Q: The target is the ATP synthase epsilon chain from a Parcubacteria group bacterium.
Target sequence: MKIHFEITTPERQFVKDEVDSVTAMTQVGELTILNNHIPLVVPVAPGEVRVKKDGEELYFAVAGGFLEVRRELKGEPHDTRATILADSAVRVEEIEEVEAEQARQRAKKAMEEYKTTDSEKFAEATAAFERALSQLHVARRRKARGQTGIQQE
Starting binder sequence: RRARFRIRFRGVSPRVARELRSALRLAARLVRARGLSPEELARLVLRSYRREIPPDSVTFEQVADAIERLA

Predicted structure:
């Protein structure tokens, strides 16, 4: 059974979708919200928010905020709504893509620096460049998979 | 806003006071940036900390007013 899930920050609405579960860190431990969860409102600790949808897991990093769980009283099969209001949020796959691109650029710069001056460091930079390309490819594929049904901005 | 404003929560620990101040700042940003209701956010803040705020520490109206003034 699905729940209605959203993440909102002052900058934008990050997520608004129907998902299978949401797991967030609170001051008393991890809390997982499924359909038919009791209503609650708790602070959310800075950390990871894990979302399951249709066999996929999506990860968000939030900087703290609130989790509100409400139940709609209209007799709907999917009557649970979980809302996270956060200071900031980011999808982890977006972080991974940015980091891989930065690693690629650093490695490329090192390759240019050592190409004629240090063959051992050039080889190391070339290996780092190939690793970053592989990481970038993976991050882009994962980002593309995670966008169906999840709103951003 | 010209006026400096700080709501006081009576009977809360220093940790809780810091968290509540941060919560009010987030609420104010949400009012300003997203147009959310100060009253709804005040209700959310008070419910989130209901076990750590003594019953006579603040009123709902004081918290809602604080959020609105901070926005």
């Amino acid at each position: 059974m699905k729940i209605h899930f959203e993440i909102t920050t002052p900058e934008r609405q990050f997520v608004k979708d129907e998902v299978d579960s949401v797991t967030a860190m609170t001051q008393v431990g991890e809390l997982t919200i499924l359909n038919n969860h009791i209503p609650l409102v708790v602070p959310v600790a800075p950390g990871e928010v894990r979302v399951k949808k249709d066999g996929e897991e999506l990860y968000f990093a939030v900087a703290g905020g609130f989790l509100e769980v409400r139940r709609e009283l209209k007799g709907e099969p999917h009557d649970t709504r979980a809302t996270i209001l956060a200071d900031s949020a980011v999808r982890v796959e977006e972080i991974e893509e940015v980091e891989a691109e930065q690693a690629r650029q650093r490695a490329k710069k090192a390759m240019e620096e050592y190409k004629t001056t240090d063959s051992e460091k050039f080889a190391e930079a070339t290996a780092a460049f190939e690793r970053a390309l592989s990481q970038l490819h993976v991050a882009r594929r994962r980002k593309a998979r995670g966008q169906t049904g999840i709103q951003q901005e | 806003r010209r006026a400096r404003f700080r709501i006081r929560f009576r009977g809360v620990s220093p940790r809780v006071a810091r968290e509540l101040r941060s919560a009010l700042r987030l609420a104010a940003r949400l009012v300003r940036a997203r147009g959310l209701s100060p009253e709804e956010l005040a209700r959310l803040v008070l419910r989130s900390y209901r076990r750590e705020i003594p019953p006579d520490s603040v009123t709902f109206e004081q918290v809602a007013d604080a959020i609105e003034r901070l926005a």
Every structure and binding effect discussed here is computed, judged in silico by a model's interface score, and none is measured. The first step pairs two mutations in the binder's first helix, Glu19 to Asp and Arg34 to Leu. In the parent, Glu19 hydrogen-bonds to the target's Gln27, and Arg34 lies against the target's Pro10 and Arg12. What happens?

A: The pair is predicted to be very harmful, and the parent stays as it was. The model no longer finds a docked arrangement it trusts, so there are no new contacts to read. Asp keeps the charge of Glu on a shorter side chain, so it may fall short of Gln27, but the two mutations can't be separated here.

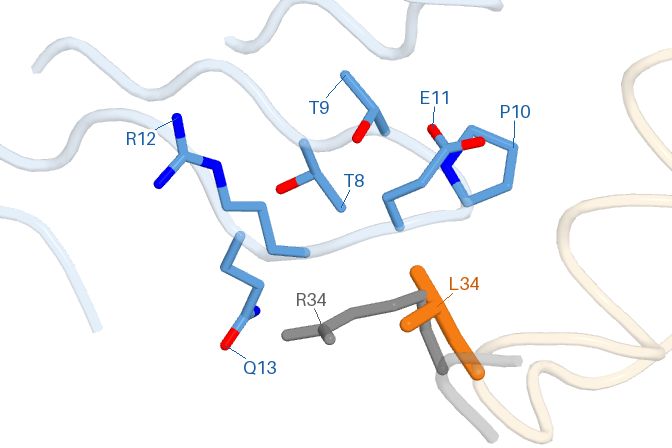
Arg34 to Leu in the binder, with the old side chain gray, the new one orange, and target residues including Pro10 and Arg12 blue. Dashes in these pictures mark polar contacts in a single prediction; some don't hold up in repeat predictions, and the text doesn't count them.

Q: Next, Leu36 to Asp, in the loop after helix 1, together with Tyr49 to Phe in helix 2. Leu36 only grazes the target's Leu85, while Tyr49 rests on the target's Pro43. Does the parent change?

A: It doesn't. The modelled interaction gets much weaker, and again no reliable placement on the target emerges. One plausible reason is that Asp36 brings a charge close to the greasy Leu85. Phe49 differs from Tyr only by a lost hydroxyl, yet its share of the damage remains unknown.

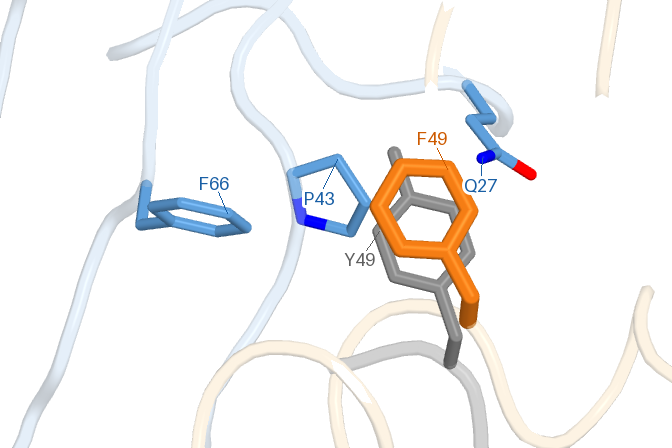
Tyr49 to Phe in the binder, shown with the target's Gln27, Pro43 and Phe66.

Q: Now two mutations in helix 1: Arg15 to Thr and Leu26 to Ile. Arg15 has only a marginal contact with the target's Gln27. Leu26 is buried against the target's Pro10, Phe66, Ala86 and Asp87. How does this pair score?

A: It is far inferior to the parent by the score, which leaves the parent unchanged. The binder's position on the target becomes uncertain. Ile has the same size and greasiness as Leu but a different shape, so it may fill this spot less well. That is a guess, since Arg15 changed too.

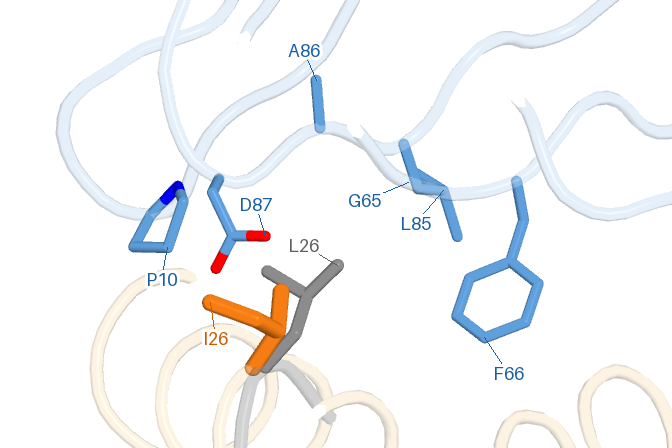
Leu26 to Ile in the binder, laid onto the parent's pose, with the target's Pro10, Phe66, Ala86 and Asp87 among the residues drawn.

Q: The next step is a single mutation in helix 1, Leu30 to Phe. Leu30 sits against the target's Thr9, Pro10 and Leu85. What does the larger ring do?

A: It is predicted to be helpful, and Phe30 joins the parent. The new side chain keeps all three contacts and adds the target's Thr8. The likely reason is that the bigger aromatic ring covers more of this largely nonpolar patch. As nothing else changed, the gain belongs to this mutation.

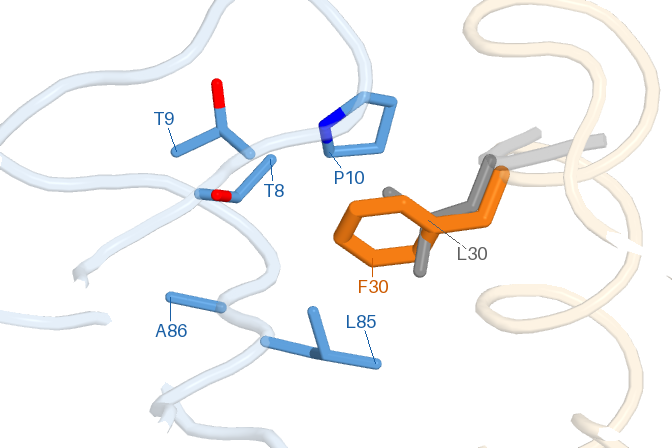
Leu30 to Phe in the binder, shown with the target's Thr8, Thr9, Pro10, Leu85 and Ala86.

Q: With Phe30 in place, two tyrosines come in: Glu19 to Tyr in helix 1 and Leu44 to Tyr in helix 2. Glu19 still hydrogen-bonds to the target's Gln27, and Leu44 touches the target's Val41, Phe66 and Glu68. Better or worse?

A: Worse, by a clear margin, so neither is kept. Tyr19 makes no lasting contact with the target. Tyr44 actually gains, reaching Leu85 and hydrogen-bonding to Glu68 while holding the old contacts. Losing the Gln27 hydrogen bond may outweigh that, though the contacts alone can't prove it.

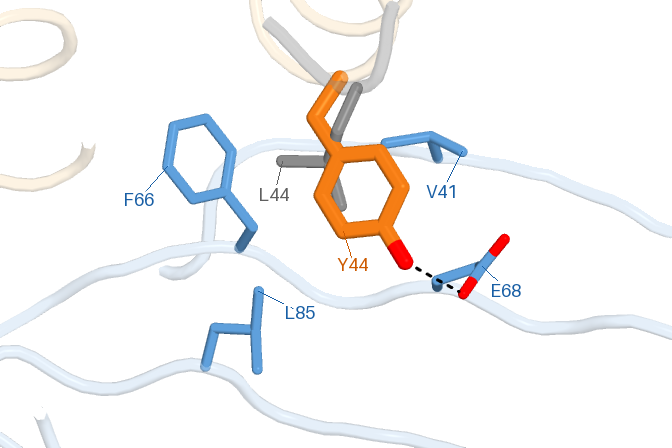
Leu44 to Tyr in the binder, shown with the target's Val41, Phe66, Glu68 and Leu85.

Q: What about Glu52 to Asp alone, in helix 2? Glu52 just brushes the target's Gln27.

A: This one is predicted to be harmless. The score hardly moves, and the parent keeps Glu52. Asp52 has no steady contact with the target, and with so little contact to lose, a small effect is unsurprising.

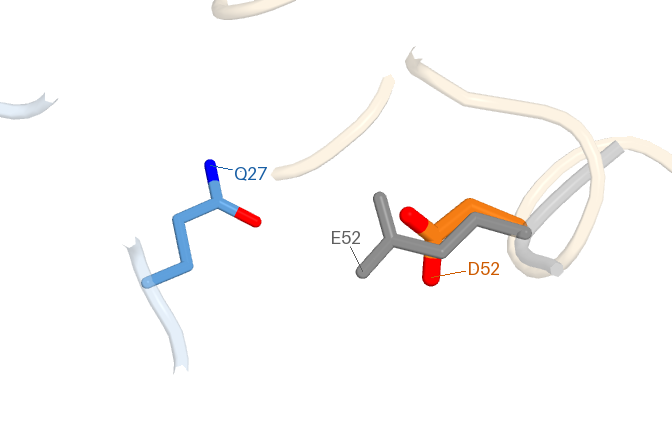
Glu52 to Asp in the binder, shown with the target's Gln27.

Q: The same position changes again, Glu52 to Leu, alongside Phe30 to Trp. Phe30 covers the target's Thr8, Thr9, Pro10 and Leu85, and Glu52 has its slight touch on Gln27. Is a still larger ring an advantage?

A: Not in this combination, which is expected to hurt binding badly. The parent stands, and the model offers no dependable pose. Trp may be too bulky for a space that accepts Phe, but Leu52 could also contribute, and no variant tests either one alone.

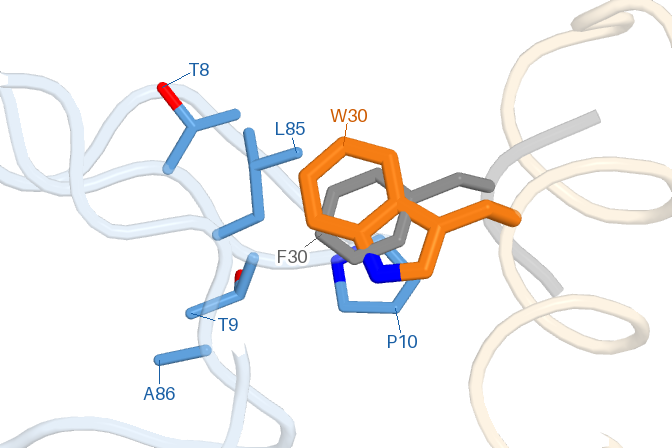
Phe30 to Trp in the binder, shown with the target's Thr8, Thr9, Pro10, Leu85 and Ala86.

Q: Another pair in helix 1: Glu19 to Trp and Phe30 to Asn. The parent has Glu19 hydrogen-bonded to the target's Gln27, and Phe30 on Thr8, Thr9, Pro10 and Leu85. What does the model say?

A: It predicts a severe loss, and both mutations are dropped. No convincing docked structure remains. Asn is small and polar, so it probably makes a poor replacement for a ring next to Pro10 and Leu85. What Trp19 does can't be read from this pair.

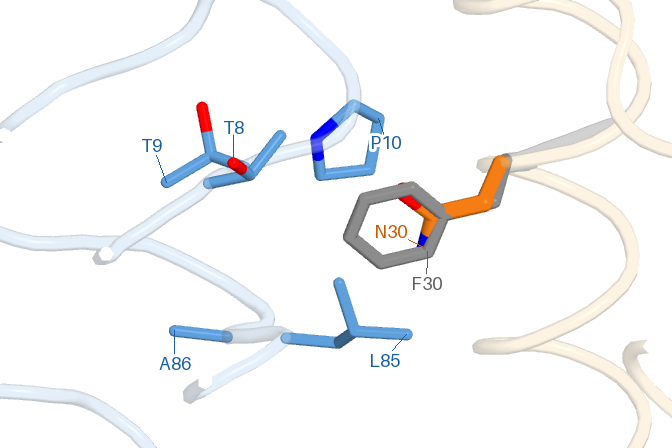
Phe30 to Asn in the binder, laid onto the parent's pose, with the target's Thr8, Thr9, Pro10, Leu85 and Ala86.

Q: Next come Arg34 to Gly in helix 1 and Arg47 to Gln in helix 2. Arg34 lies along the target's Pro10 and Arg12, and Arg47 against the target's Val41. Can the binder spare both arginines?

A: By the score it can: the result is level with the parent, which is retained. Gly34 has no steady contact, while Gln47 still rests on Val41. Elsewhere, the binder's Arg43 forms a salt bridge with the target's Glu68, which may make up for what is lost at position 34.

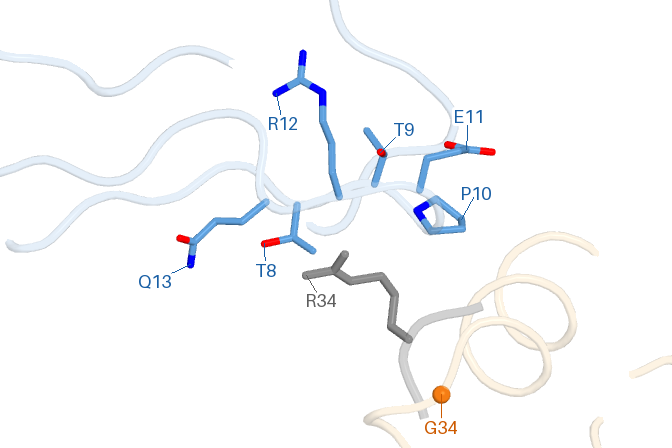
Arg34 to Gly in the binder, with the target's Pro10 and Arg12 among the residues drawn.

Q: Phe30 to Asn now appears by itself. The parent's Phe30 has the same four neighbours on the target: Thr8, Thr9, Pro10 and Leu85. Does it fare differently without a partner?

A: No, the modelled interaction is again much weaker, and the pose is again unreliable. The parent keeps Phe30. This isolates the effect: Asn alone is enough to cause a large predicted loss, probably because it gives up nonpolar surface.

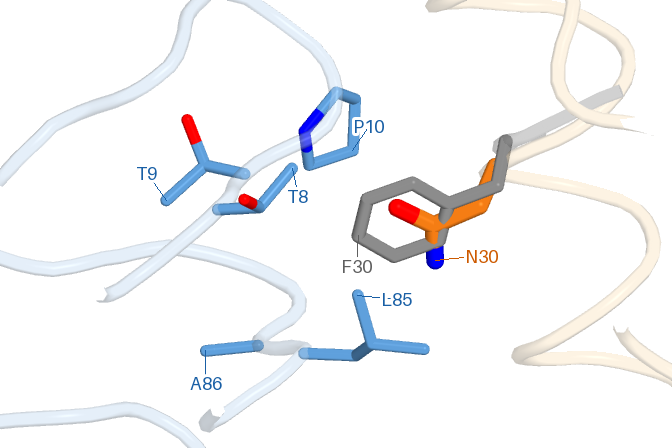
Phe30 to Asn in the binder as a single mutation, shown with the target's Thr8, Thr9, Pro10, Leu85 and Ala86.

Q: Two leucines in helix 1 follow, Ala23 to Leu and Phe30 to Leu. Ala23 touches the target's Phe66, and Phe30 its usual four residues. Where does that land?

A: Roughly even with the parent, so the parent is not replaced. Leu23 reaches Gly65 as well as Phe66, whereas Leu30 loses Thr8. The binder's Tyr49 also gains a hydrogen bond to the target's Gln27. Since Leu30 alone scored below Phe30, the extra bulk at position 23 may be compensating.

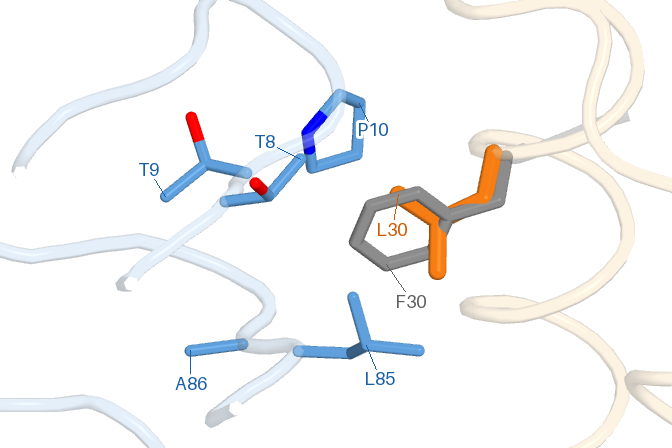
Phe30 to Leu in the binder, shown with the target's Thr8, Thr9, Pro10, Leu85 and Ala86.

Q: Moving to helix 2, Arg47 becomes Lys and Ser48 becomes Asp. Arg47 contacts the target's Val41, and Ser48 sits on Val42, Pro43 and Phe66. What is the verdict?

A: The pair is predicted to be very damaging, and the parent is unchanged. The model cannot place this version with confidence. Asp48 would put a negative charge against three nonpolar residues, a likely cause, though Lys47 was never tried alone.

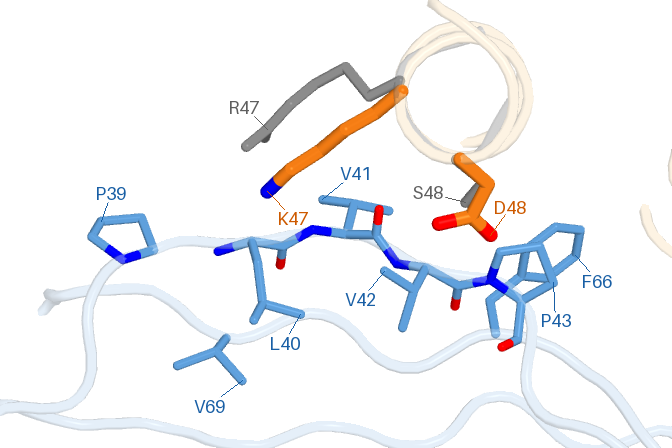
Ser48 to Asp and Arg47 to Lys in the binder, laid onto the parent's pose, with the target's Val41, Val42, Pro43 and Phe66 among the residues drawn.

Q: Ser48 changes again, this time to Ala, together with Glu40 to Arg, also in helix 2. Glu40 has no steady contact, and Ser48 still meets the target's Val42, Pro43 and Phe66. And now?

A: The modelled interaction gets stronger, and both mutations enter the parent. Arg40 forms a salt bridge with the target's Glu68, and Ala48 keeps its three contacts while adding Val41. Opposite charges at one position and a nonpolar side chain at the other plausibly both suit their surroundings, but the gain can't be divided between them.

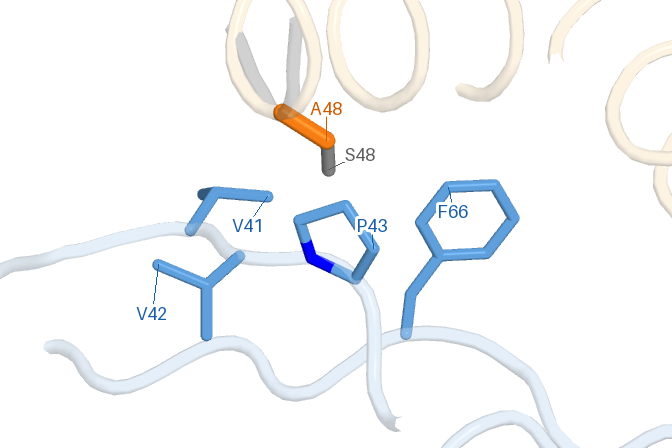
Ser48 to Ala in the binder, shown with the target's Val41, Val42, Pro43 and Phe66.

Q: The parent now carries Phe30, Arg40 and Ala48. Arg51 to Pro is next, in helix 2, where Arg51 has no steady contact with the target. Does proline matter?

A: The change is minimal, and Arg51 remains in the parent. Pro51 doesn't contact the target either. Proline often disturbs helices, but no such cost shows in the score.

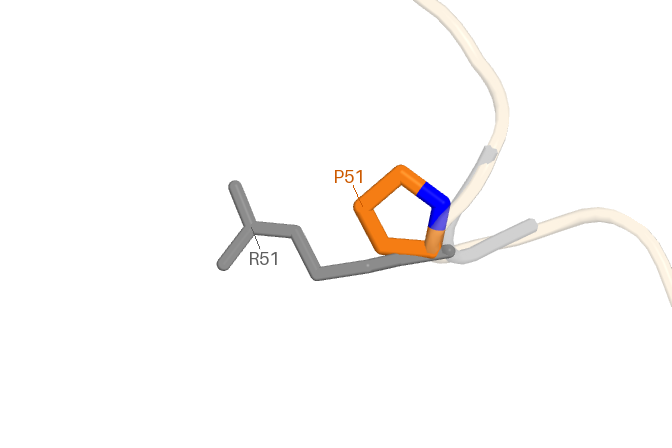
Arg51 to Pro in the binder, with no target residue close enough to be drawn.

Q: Then Leu26 to Lys in helix 1, with Arg47 to Phe in helix 2. Leu26 is still tucked against the target's Pro10, Phe66, Ala86 and Asp87, and Arg47 against Val41. What follows?

A: A steep predicted drop, so both are rejected. The binding pose is lost as a reliable prediction. Lys26 would set a charged chain among mostly nonpolar neighbours, and having Asp87 nearby evidently doesn't rescue the pair. Phe47 may share the blame.

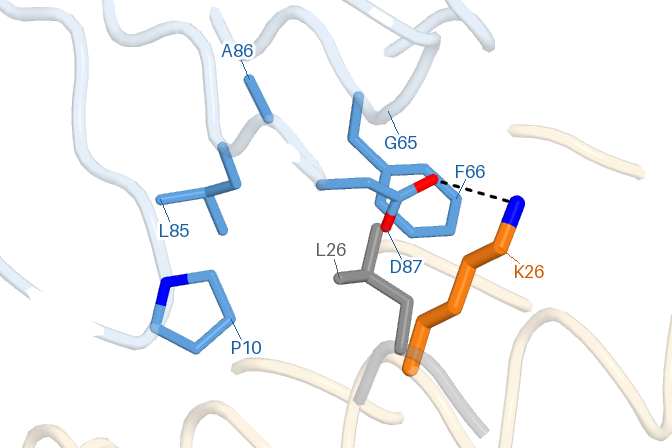
Leu26 to Lys in the binder, with the target's Pro10, Phe66, Ala86 and Asp87 among the residues drawn.

Q: Two more core positions change, Ala23 to Gly in helix 1 and Leu44 to Ile in helix 2. Ala23 touches the target's Phe66, and Leu44 touches Val41 and Phe66. Up or down?

A: Up: the pair is superior to the parent by the score, and both mutations are kept. Gly23 barely meets Phe66, while Ile44 holds Val41 and Phe66 and adds Glu68. The better contacts at 44 are a tempting explanation, but neither mutation was tested alone.

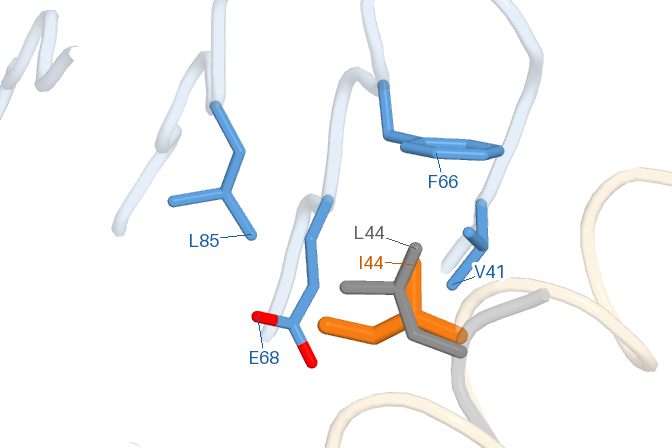
Leu44 to Ile in the binder, shown with the target's Val41, Phe66, Glu68 and Leu85.

Q: From that parent, Glu52 to Gln in helix 2 is joined by Glu68 to Arg in the binder's third helix. Glu52 grazes the target's Gln27, and the binder's Glu68 has no steady contact. Any effect?

A: None worth noting, so the parent stays. Gln52 has the same faint touch on Gln27, and Arg68 remains without a steady contact. With the interface essentially unchanged, a flat score makes sense.

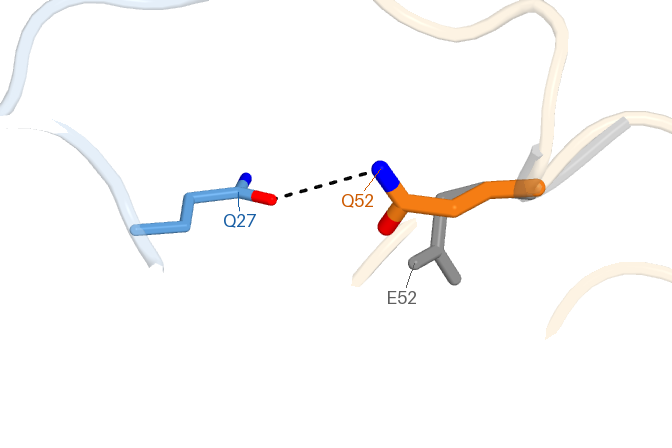
Glu52 to Gln in the binder, shown with the target's Gln27.

Q: The steps end there. Which design is best overall?

A: The parent that gained Gly23 and Ile44, which also carries Phe30, Arg40 and Ala48. It is predicted to be far superior to the starting design.
Final binder sequence: RRARFRIRFRGVSPRVARELRSGLRLAARFVRARGLSPERLARIVLRAYRREIPPDSVTFEQVADAIERLA

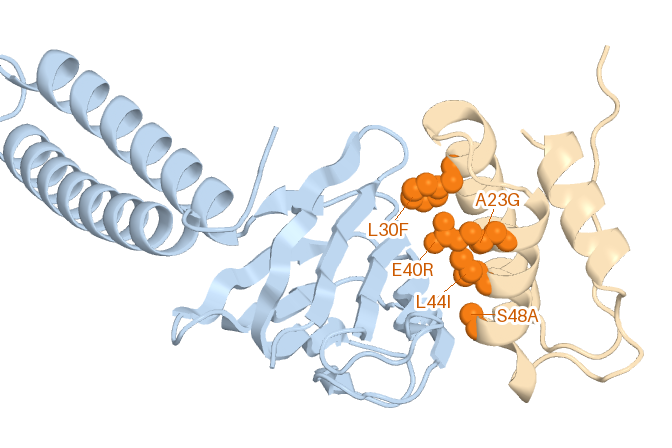
The whole final complex, with the target pale blue, the binder pale orange, and the side chains that differ from the start as orange spheres.

Q: What, then, does this target want from a binder?

A: The predictions favor two helices that present mostly nonpolar side chains, with charges only where they find a partner. In helix 1, position 30 needs a large hydrophobic group against Thr8, Thr9, Pro10 and Leu85. Phe beats Leu there, and Asn alone is very harmful. Trp failed only alongside another mutation. Leu26 is best left alone, since both pairs that replaced it failed badly. Arg29, never varied, pairs with the target's Glu11 and Asp87.

In helix 2, position 44 seems to suit an aliphatic side chain near Val41 and Phe66, and position 48 a small nonpolar one. Asp at 48 is best avoided, though it was tried only in a pair. Arg40 appears useful facing the target's Glu68, although the target's Arg70, a like charge, is close by.

Glu19 is less clear. Every pair that replaced it lost, yet its hydrogen bond to Gln27 is not among the final design's confident contacts. Positions 51, 52 and 68 look tolerant of the polar swaps or proline tried there, and 34 and 47 can change together to Gly and Gln at no predicted cost. Such sites offer freedom, but little sign of stronger binding.